The face of human inducible T-cell costimulator (ICOS) considered here poses a mixed chemical problem. Its strands and loops expose phenylalanines, leucines and valine alongside lysines and an aspartate, so a binder has to cover greasy surface while leaving each charge either paired or in water. The binder is a nanobody, with three variable loops (CDR1 to CDR3) on a supporting framework. All structures and binding outcomes here are computed predictions, with no assay behind them.

The target sequence: MFIFHNGGVQILCKYPDIVQQFKMQLLKGGQILCDLTKTKGSGNTVSIKSLKFCHSQLSNNSVSFFLYNLDHSHANYYFCNLSIFDPPPFKVTLTGGYLHIYE

The starting nanobody: EVQLVESGGGLVKPGGSLRLSCAASGFTISDYDMAWFRQAPGKEREFVSAILASGILIYARSVKGRFTISRDNAKNSLYLQMNSLRAEDTAVYYCAAWPVTPGYSGPRIPFYWGQGTLVTVSS

A model of the two together, with the target as the first chain:
């Protein structure tokens, strides 16, 4: 889901709120833009790790990725690639859409 | 051709240890997410542990603290060290791999499996 702001867009990638350990990737035309992994450590310690510097925000049921300074090169297919490791069963899902850039 | 070949299964008493190996060919394991799954008789396959291409380690709650996943990129091999084994760990253990970049055939991600190695935990 795309949420537009002045000069930018929030790409919201949902996951079920019962999910405890997962990886969420944001893909643009097949390239990985962002990656966020949530795991549980000892004593239920939560660990969040992102691939590369990317602007992301984790909530109870979604990961938001933020793009700034939009131009026509940002027009493309974007996919949320979700891998669920906990709870069972293991599951991989891909959801997405086309981001239109209008003048 | 992608191949994954597991070894190291066997019979072990409760509380014992085993080390599983998975030899990979046809791809470079550091470019893939890799995992161990297991299937006990009459049950569905379940996730055990993963090592992501990034190096992040993930464990199912049932094995955390007892099992350790690792890889050796020079030998192109994945390992599972299993300690403090219990009867409920009895299963066929499968090595699995999938590419980090899913754009090979559009949005679908190919998933590769080994043939499995049997672990029996019994007195």
């Amino acid at each position: 889901m795309f949420i537009f702001h002045n000069g930018g867009v929030q790409i919201l990638c949902k996951y079920p709120d019962i999910v405890q350990q997962f990886k969420m990737q944001l893909l643009k035309g097949g390239q990985i833009l962002c990656d966020l992994t949530k795991t549980k450590g000892s004593g239920n310690t939560v660990s969040i790790k992102s691939l590369k510097f990317c602007h992301s925000q984790l909530s109870n049921n979604s990961v938001s990725f933020f793009l700034y300074n939009l131009d026509h090169s940002h027009a493309n297919y974007y996919f949320c690639n979700l891998s669920i490791f906990d709870p069972p069963p293991f599951k991989v899902t891909l959801t997405g859409g086309y981001l239109h850039i209008y003048e | 051709e992608v191949q994954l070949v597991e070894s190291g299964g066997g019979l072990v008493k409760p509380g014992g240890s085993l080390r599983l190996s998975c030899a990979a060919s046809g791809f470079t394991i550091s470019d893939y997410d890799m995992a161990w799954f297991r299937q006990a008789p009459g049950k569905e396959r379940e996730f055990v542990s993963a090592i992501l291409a990034s190096g992040i380690l993930i464990y199912a709650r049932s094995v955390k603290g007892r099992f350790t996943i690792s890889r050796d990129n020079a030998k192109n091999s994945l390992y599972l060290q299993m300690n403090s084994l219990r009867a409920e760990d009895t299963a066929v253990y499968y090595c699995a791999a999938w590419p980090v970049t899913p754009g090979y055939s559009g949005p679908r991600i190919p998933f590769y499996w080994g043939q499995g190695t049997l672990v029996t935990v019994s007195s």

Numbering is sequential along each chain and follows no antibody scheme. Every swap is made in the binder, and each trial is compared with the parent sequence, the best design up to that point.

## Trial 1: L57K and T101G

The predicted outcome of L57K with T101G is no real change in binding. In CDR2, position 57 only grazes ICOS T39, whether it is leucine or lysine. In CDR3, T101 brushes ICOS G30 and I32, and glycine still brushes the latter. Neither original side chain seems to have much to lose, and the parent sequence stays.

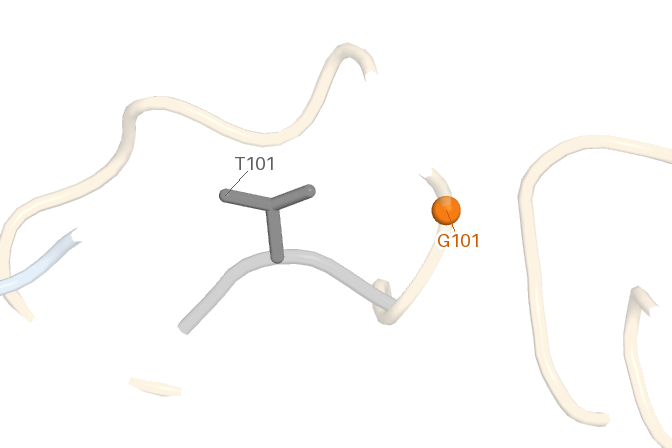
T101G, with the old binder laid onto the new pose, the old residue in gray and the new in orange; target residues, blue in other close-ups, are too distant to draw. Throughout, dashed lines are the polar contacts of just the one model drawn; the discussion ignores those that don't recur across predictions.

## Trial 2: I56Y and P102D

In this model, I56Y and P102D appear to leave the binder far worse at binding. In the parent sequence, I56 of CDR2 rests against ICOS T37 and K49, and P102 of CDR3 against ICOS L27. The variant cannot be placed reliably, so its contacts are unknown. A bulky ring may crowd the first site, or a carboxylate may be costly beside leucine at the second. Both swaps are dropped.

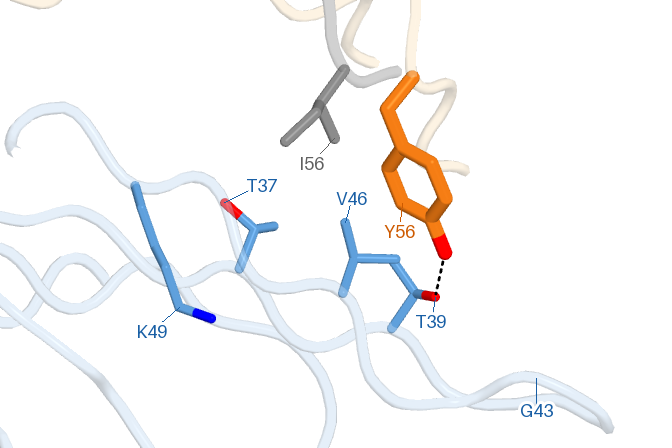
I56Y with target residues T37, T39, G43, V46 and K49.

## Trial 3: D33N and R108Y

Swapped into the parent sequence, D33N and R108Y impair predicted binding. D33 in CDR1 forms a salt bridge with ICOS K23, whereas asparagine, similar in size but uncharged, holds no lasting contact. The bridge from framework R61 to ICOS D86 also disappears. Position 108 in CDR3 has no stable partner either way, so lost charge pairing is the likelier cause. Neither swap is kept.

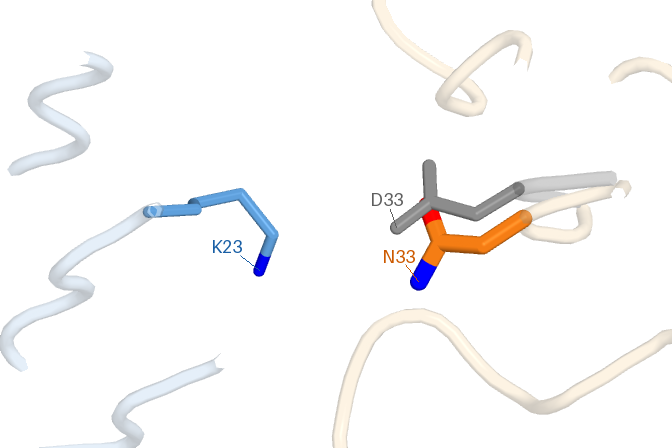
D33N with the target's K23.

## Trial 4: I56S and Y59H

The CDR2 swaps I56S and Y59H are predicted to hurt binding badly. Serine keeps the contact with ICOS K49 but loses T37, while histidine preserves the backbone hydrogen bond to ICOS Q21. The pose also shifts, bringing binder D33 near the like charge of ICOS D35. I suspect the missing isoleucine bulk, though the swaps are not separated. The parent sequence stands.

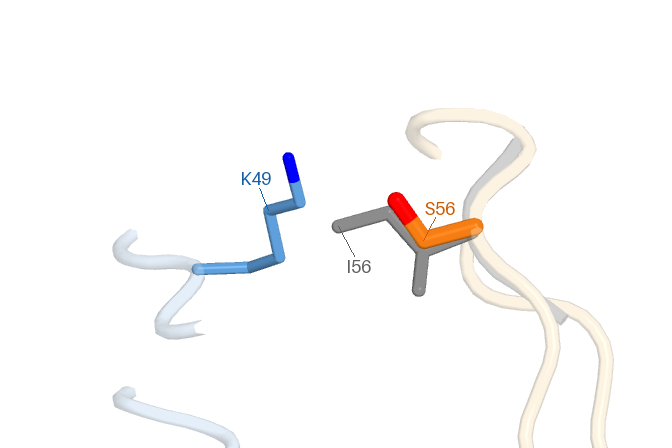
I56S with the target's K49, the old binder laid onto the new pose.

## Trial 5: A53S and I58V

The computed outcome of A53S with I58V, both in CDR2, is a gain in binding. Position 53 has no steady partner before or after, and valine at 58 meets ICOS Q21 and F85 just as isoleucine does. Nearby, binder L52 gains a contact with ICOS F85. The loop may settle a little better, but neither swap can claim that alone. This variant becomes the parent sequence.

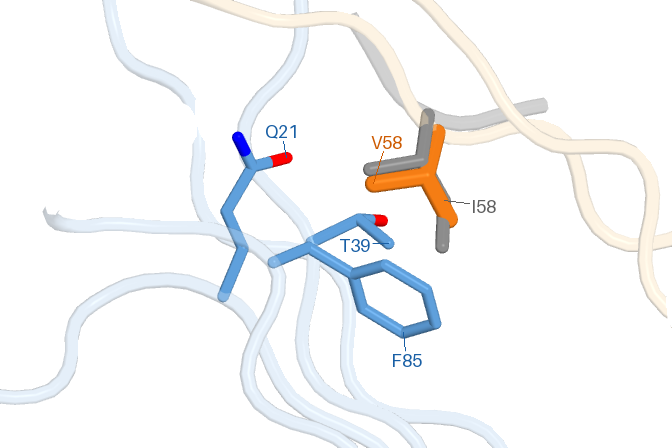
I58V with target residues Q21, T39 and F85.

## Trial 6: Y104P and R108E

In the model, Y104P and R108E leave the binder no better or worse at binding. Y104 in CDR3 lies against the target's G29 and G30, and proline gives that up, which suggests the contact is worth little. Reversing the charge at 108 involves no persistent contact with ICOS. The parent sequence is unchanged.

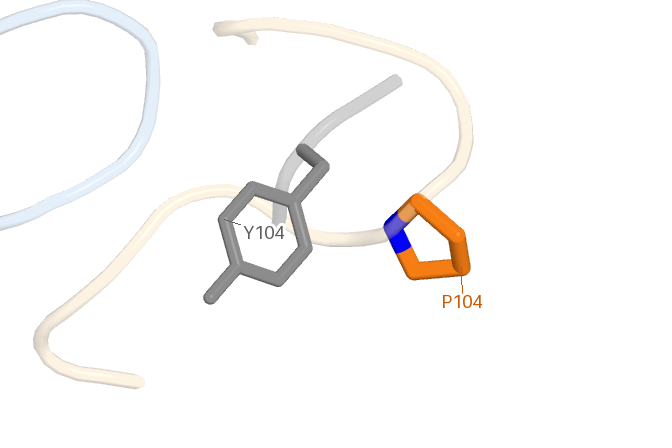
Y104P, with the old binder laid onto the new pose and no target residue near enough to draw.

## Trial 7: L57T and P107L

Introduced together, L57T and P107L slightly boost predicted binding. Threonine at 57 still only skims ICOS T39. In CDR3, P107 touches ICOS L94, and leucine reaches both L94 and F79. The extra hydrophobic cover could explain the small gain, perhaps tempered by binder R61 now approaching another positive charge, ICOS K40. Both swaps are carried forward.

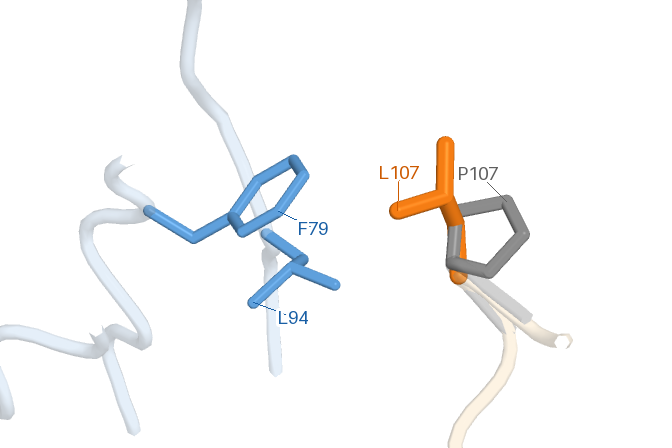
P107L with the target's F79 and L94.

## Trial 8: T101G and F111M

The CDR3 pair T101G and F111M is neutral for modelled binding. Glycine loosens the contact that T101 now makes with ICOS I32. F111 spans ICOS F90 and V92, while methionine holds only F90. Other contacts come and go, with binder W98 gaining ICOS F85 as L52 loses it, so the changes may simply balance. Neither swap is adopted.

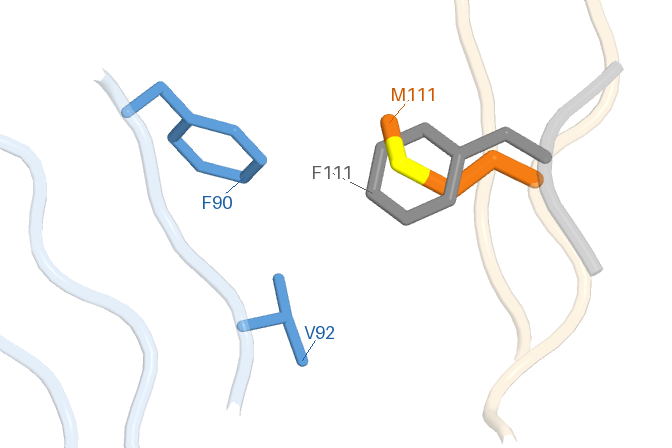
F111M with the target's F90 and V92.

## Trial 9: V58I, P99T and L107P

The outcome of V58I, P99T and L107P is a predicted gain in binding. Restored isoleucine at 58 shares valine's partners, ICOS Q21, T39 and F85. Restored proline at 107 sits on ICOS L27 and F79, where leucine covers F79 and L94. Position 99 in CDR3 has no stable contact in either form, yet its neighbours gain some: W98 with ICOS F85, and V100 with ICOS L27.

Removing proline's backbone constraint at 99 may let the loop seat differently, although the two reversions prevent a clean attribution. All three swaps enter the parent sequence.

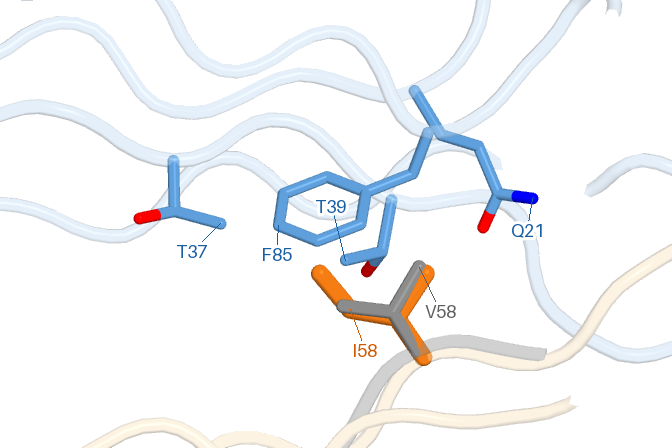
V58I with target residues Q21, T37, T39 and F85.

## Trial 10: T57P and P110L

As modelled, T57P and P110L leave binding about where it was. Proline at 57 brushes ICOS T39 as threonine does, and position 110 in CDR3 has no lasting partner as either residue. A few contacts appear elsewhere without evident benefit. Both positions look permissive, and the parent sequence stays.

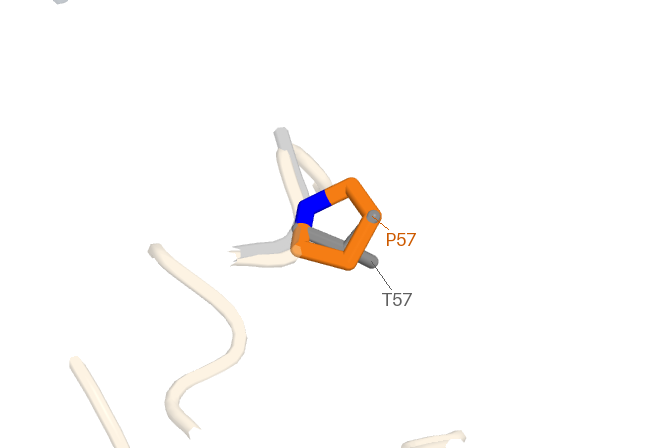
T57P, with no target residue close enough to draw.

## Trial 11: V100S, P107W and I109S

Placed in the parent sequence, V100S, P107W and I109S weaken predicted binding. The three original CDR3 residues cover a hydrophobic patch on ICOS: V100 meets its L27, P107 its L27 and F79, and I109 its V92 and L94. The serines make only glancing contacts, and tryptophan lies against ICOS K91 and T93 instead. Poorer cover of the patch probably explains the loss, and the swaps are discarded.

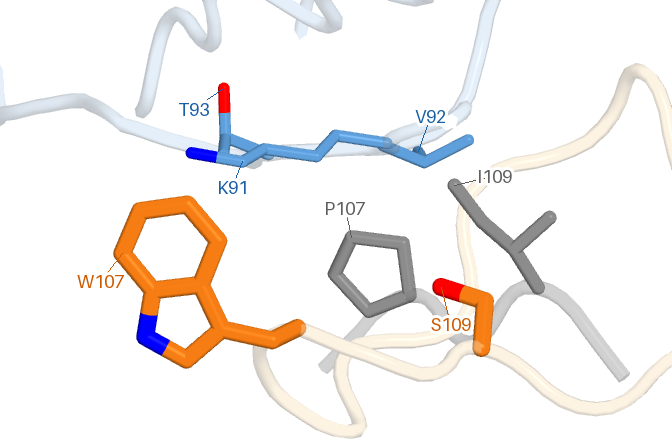
P107W and I109S with target residues K91, V92 and T93, the old binder laid onto the new pose.

## Trial 12: V100M and P107Y

The combination of V100M and P107Y hurts computed binding. Methionine keeps ICOS L27 and adds L94, while tyrosine keeps ICOS F79 but loses L27. That trade does not by itself explain the result. The compact, conformationally restricted valine and proline may fit this surface at less cost, and they remain in place.

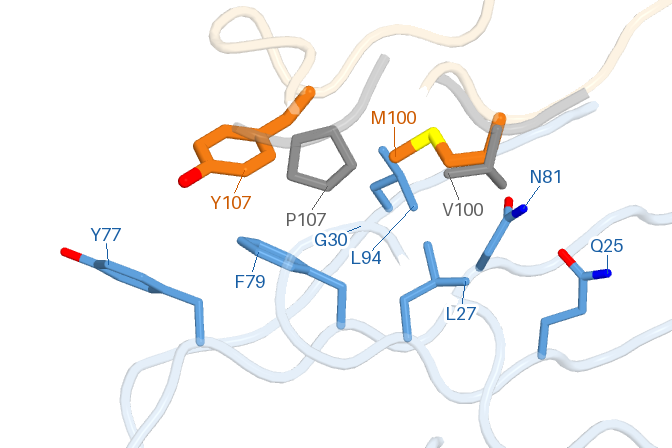
V100M and P107Y with target residues Q25, L27, G30, Y77, F79, N81 and L94.

## Trial 13: S53A and T101R

The expected outcome of S53A with T101R is no real change in binding. Neither position engages ICOS steadily before or after, so arginine's charge can presumably stay in water. Framework K64 loses its hydrogen bond to the backbone of ICOS K40, and binder P107 picks up ICOS G29, with no net effect. The parent sequence is retained.

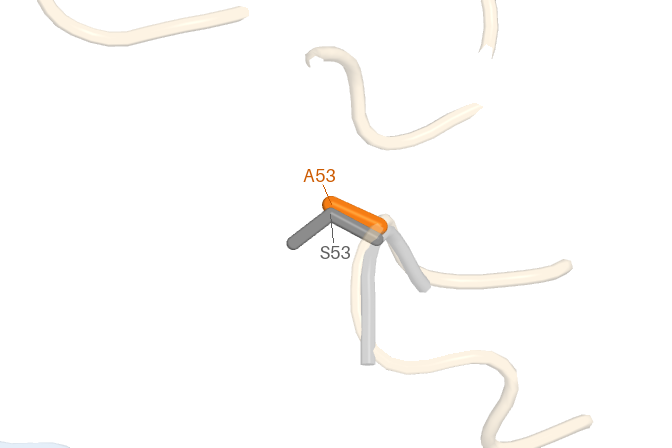
S53A, with no target residue within drawing range.

## Trial 14: I58V and R108E

In this model, I58V and R108E appear to make the binder neither stronger nor weaker. Valine retains ICOS Q21, T39 and F85, and position 108 again finds no regular partner. Binder A50 and W98 slip off ICOS F85 at no apparent cost. Either beta-branched hydrophobic residue seems acceptable at 58, which cautions against crediting valine alone in trial 5. The swaps are not carried forward.

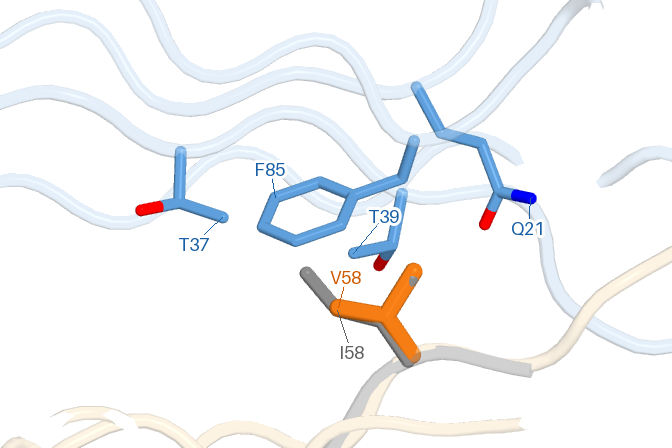
I58V with the target's Q21, T37, T39 and F85.

## Trial 15: D33N, S53A and T57L

Swapped in together, D33N, S53A and T57L severely impair predicted binding. No dependable pose emerges, so only the old contacts can guide us. S53 has no steady partner and T57 merely grazes ICOS T39, but D33 pairs with ICOS K23. Given trial 3, losing that salt bridge is the leading explanation, though the two reversions may add to it. The parent sequence stands.

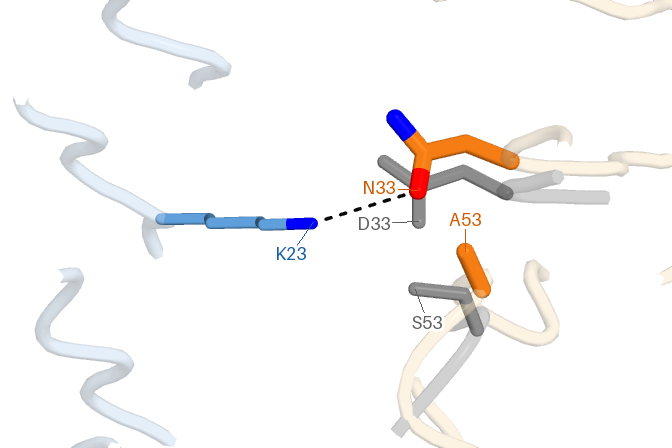
D33N and S53A with the target's K23.

## Trial 16: I58M, P107M and I109F

The set I58M, P107M and I109F is predicted to hurt binding greatly. M58 exchanges ICOS Q21 for F22, and M107 spreads beyond ICOS L27 and F79 to G29, G30 and L94. F109 keeps ICOS V92 but loses L94, while binder F111 comes off V92. The wider reach at 107 does not rescue the design, perhaps because flexible methionines are costly to order and the new ring disturbs its neighbours. None is kept.

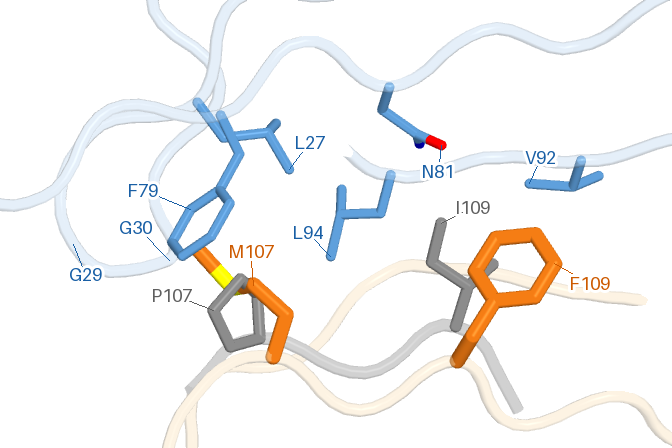
P107M and I109F with target residues L27, G29, G30, F79, N81, V92 and L94.

## Trial 17: I58Y and Y59N

The modelled outcome of I58Y with Y59N is a loss of binding. Tyrosine at 58 keeps isoleucine's partners and adds hydrogen bonds to the backbone of ICOS F22 and K38. However, position 59 loses its backbone hydrogen bond to ICOS Q21, and binder K64 loses its bond to ICOS K40. Either swap could displace this stretch of CDR2, and new hydrogen bonds may do little more than replace those to water. Both are dropped.

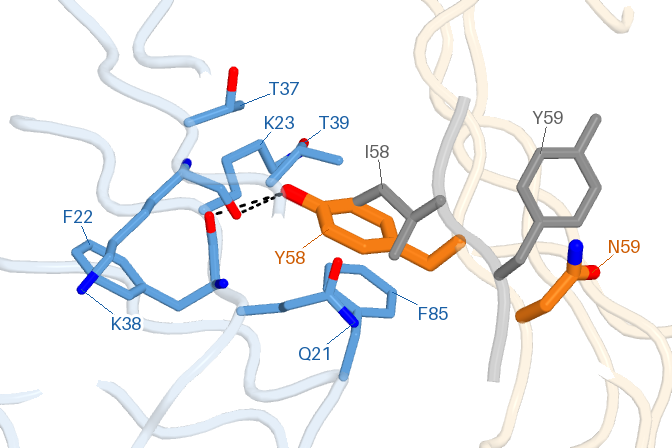
I58Y and Y59N with target residues Q21, F22, K23, T37, K38, T39 and F85.

## Trial 18: S53A and P110D

In the model, S53A and P110D leave binding essentially unchanged. Neither position holds on to ICOS before or after, so the new carboxylate probably stays solvated. Binder K64 again loses its hydrogen bond, while P107 gains ICOS L94. The parent sequence stays.

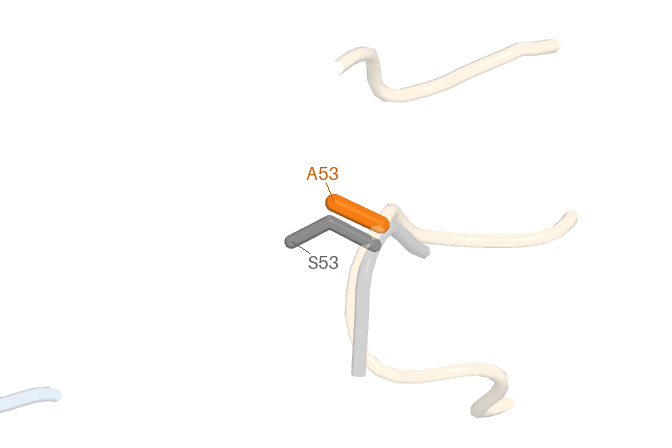
S53A, with no target residue near enough to appear.

## The resulting design

The best design overall comes from trial 9: EVQLVESGGGLVKPGGSLRLSCAASGFTISDYDMAWFRQAPGKEREFVSAILSSGITIYARSVKGRFTISRDNAKNSLYLQMNSLRAEDTAVYYCAAWTVTPGYSGPRIPFYWGQGTLVTVSS

It is predicted to bind far better than the starting nanobody, and its interface is modelled with confidence. The net swaps are only A53S, L57T and P99T. None makes a substantial contact with ICOS, so they probably act through the shape of the loops.

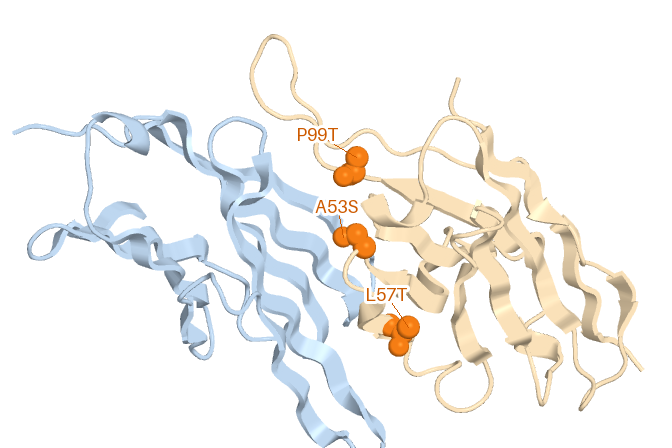
The whole final complex, with the target pale blue, the binder pale orange and the side chains that differ from the start as orange spheres.

## What ICOS asks of a binder

The predictions favor aromatic cover for the target's F85 and F90, supplied by framework F37 and F47 and by W98 and F111 in CDR3. Over the target's L27, F79, V92 and L94, they favor modest aliphatic side chains: valine at binder position 100, proline or leucine at 107, and isoleucine at 109. In CDR2 they favor isoleucine at 56, isoleucine or valine at 58, and Y59 with its backbone hydrogen bond to ICOS Q21. The favored designs also pair binder D33 with ICOS K23 and binder R61 with ICOS D86.

Binder positions 57, 101, 108 and 110 appear to accept varied chemistry. The changes to avoid, all inferred from swaps made in combination, are neutralizing D33, putting serine in place of the hydrophobic contact residues, and installing large aromatics at 56, 58, 107 or 109. Variants with methionine at 58, 100 or 107 also lose predicted binding, so a compact fit seems to serve this surface better than a longer reach.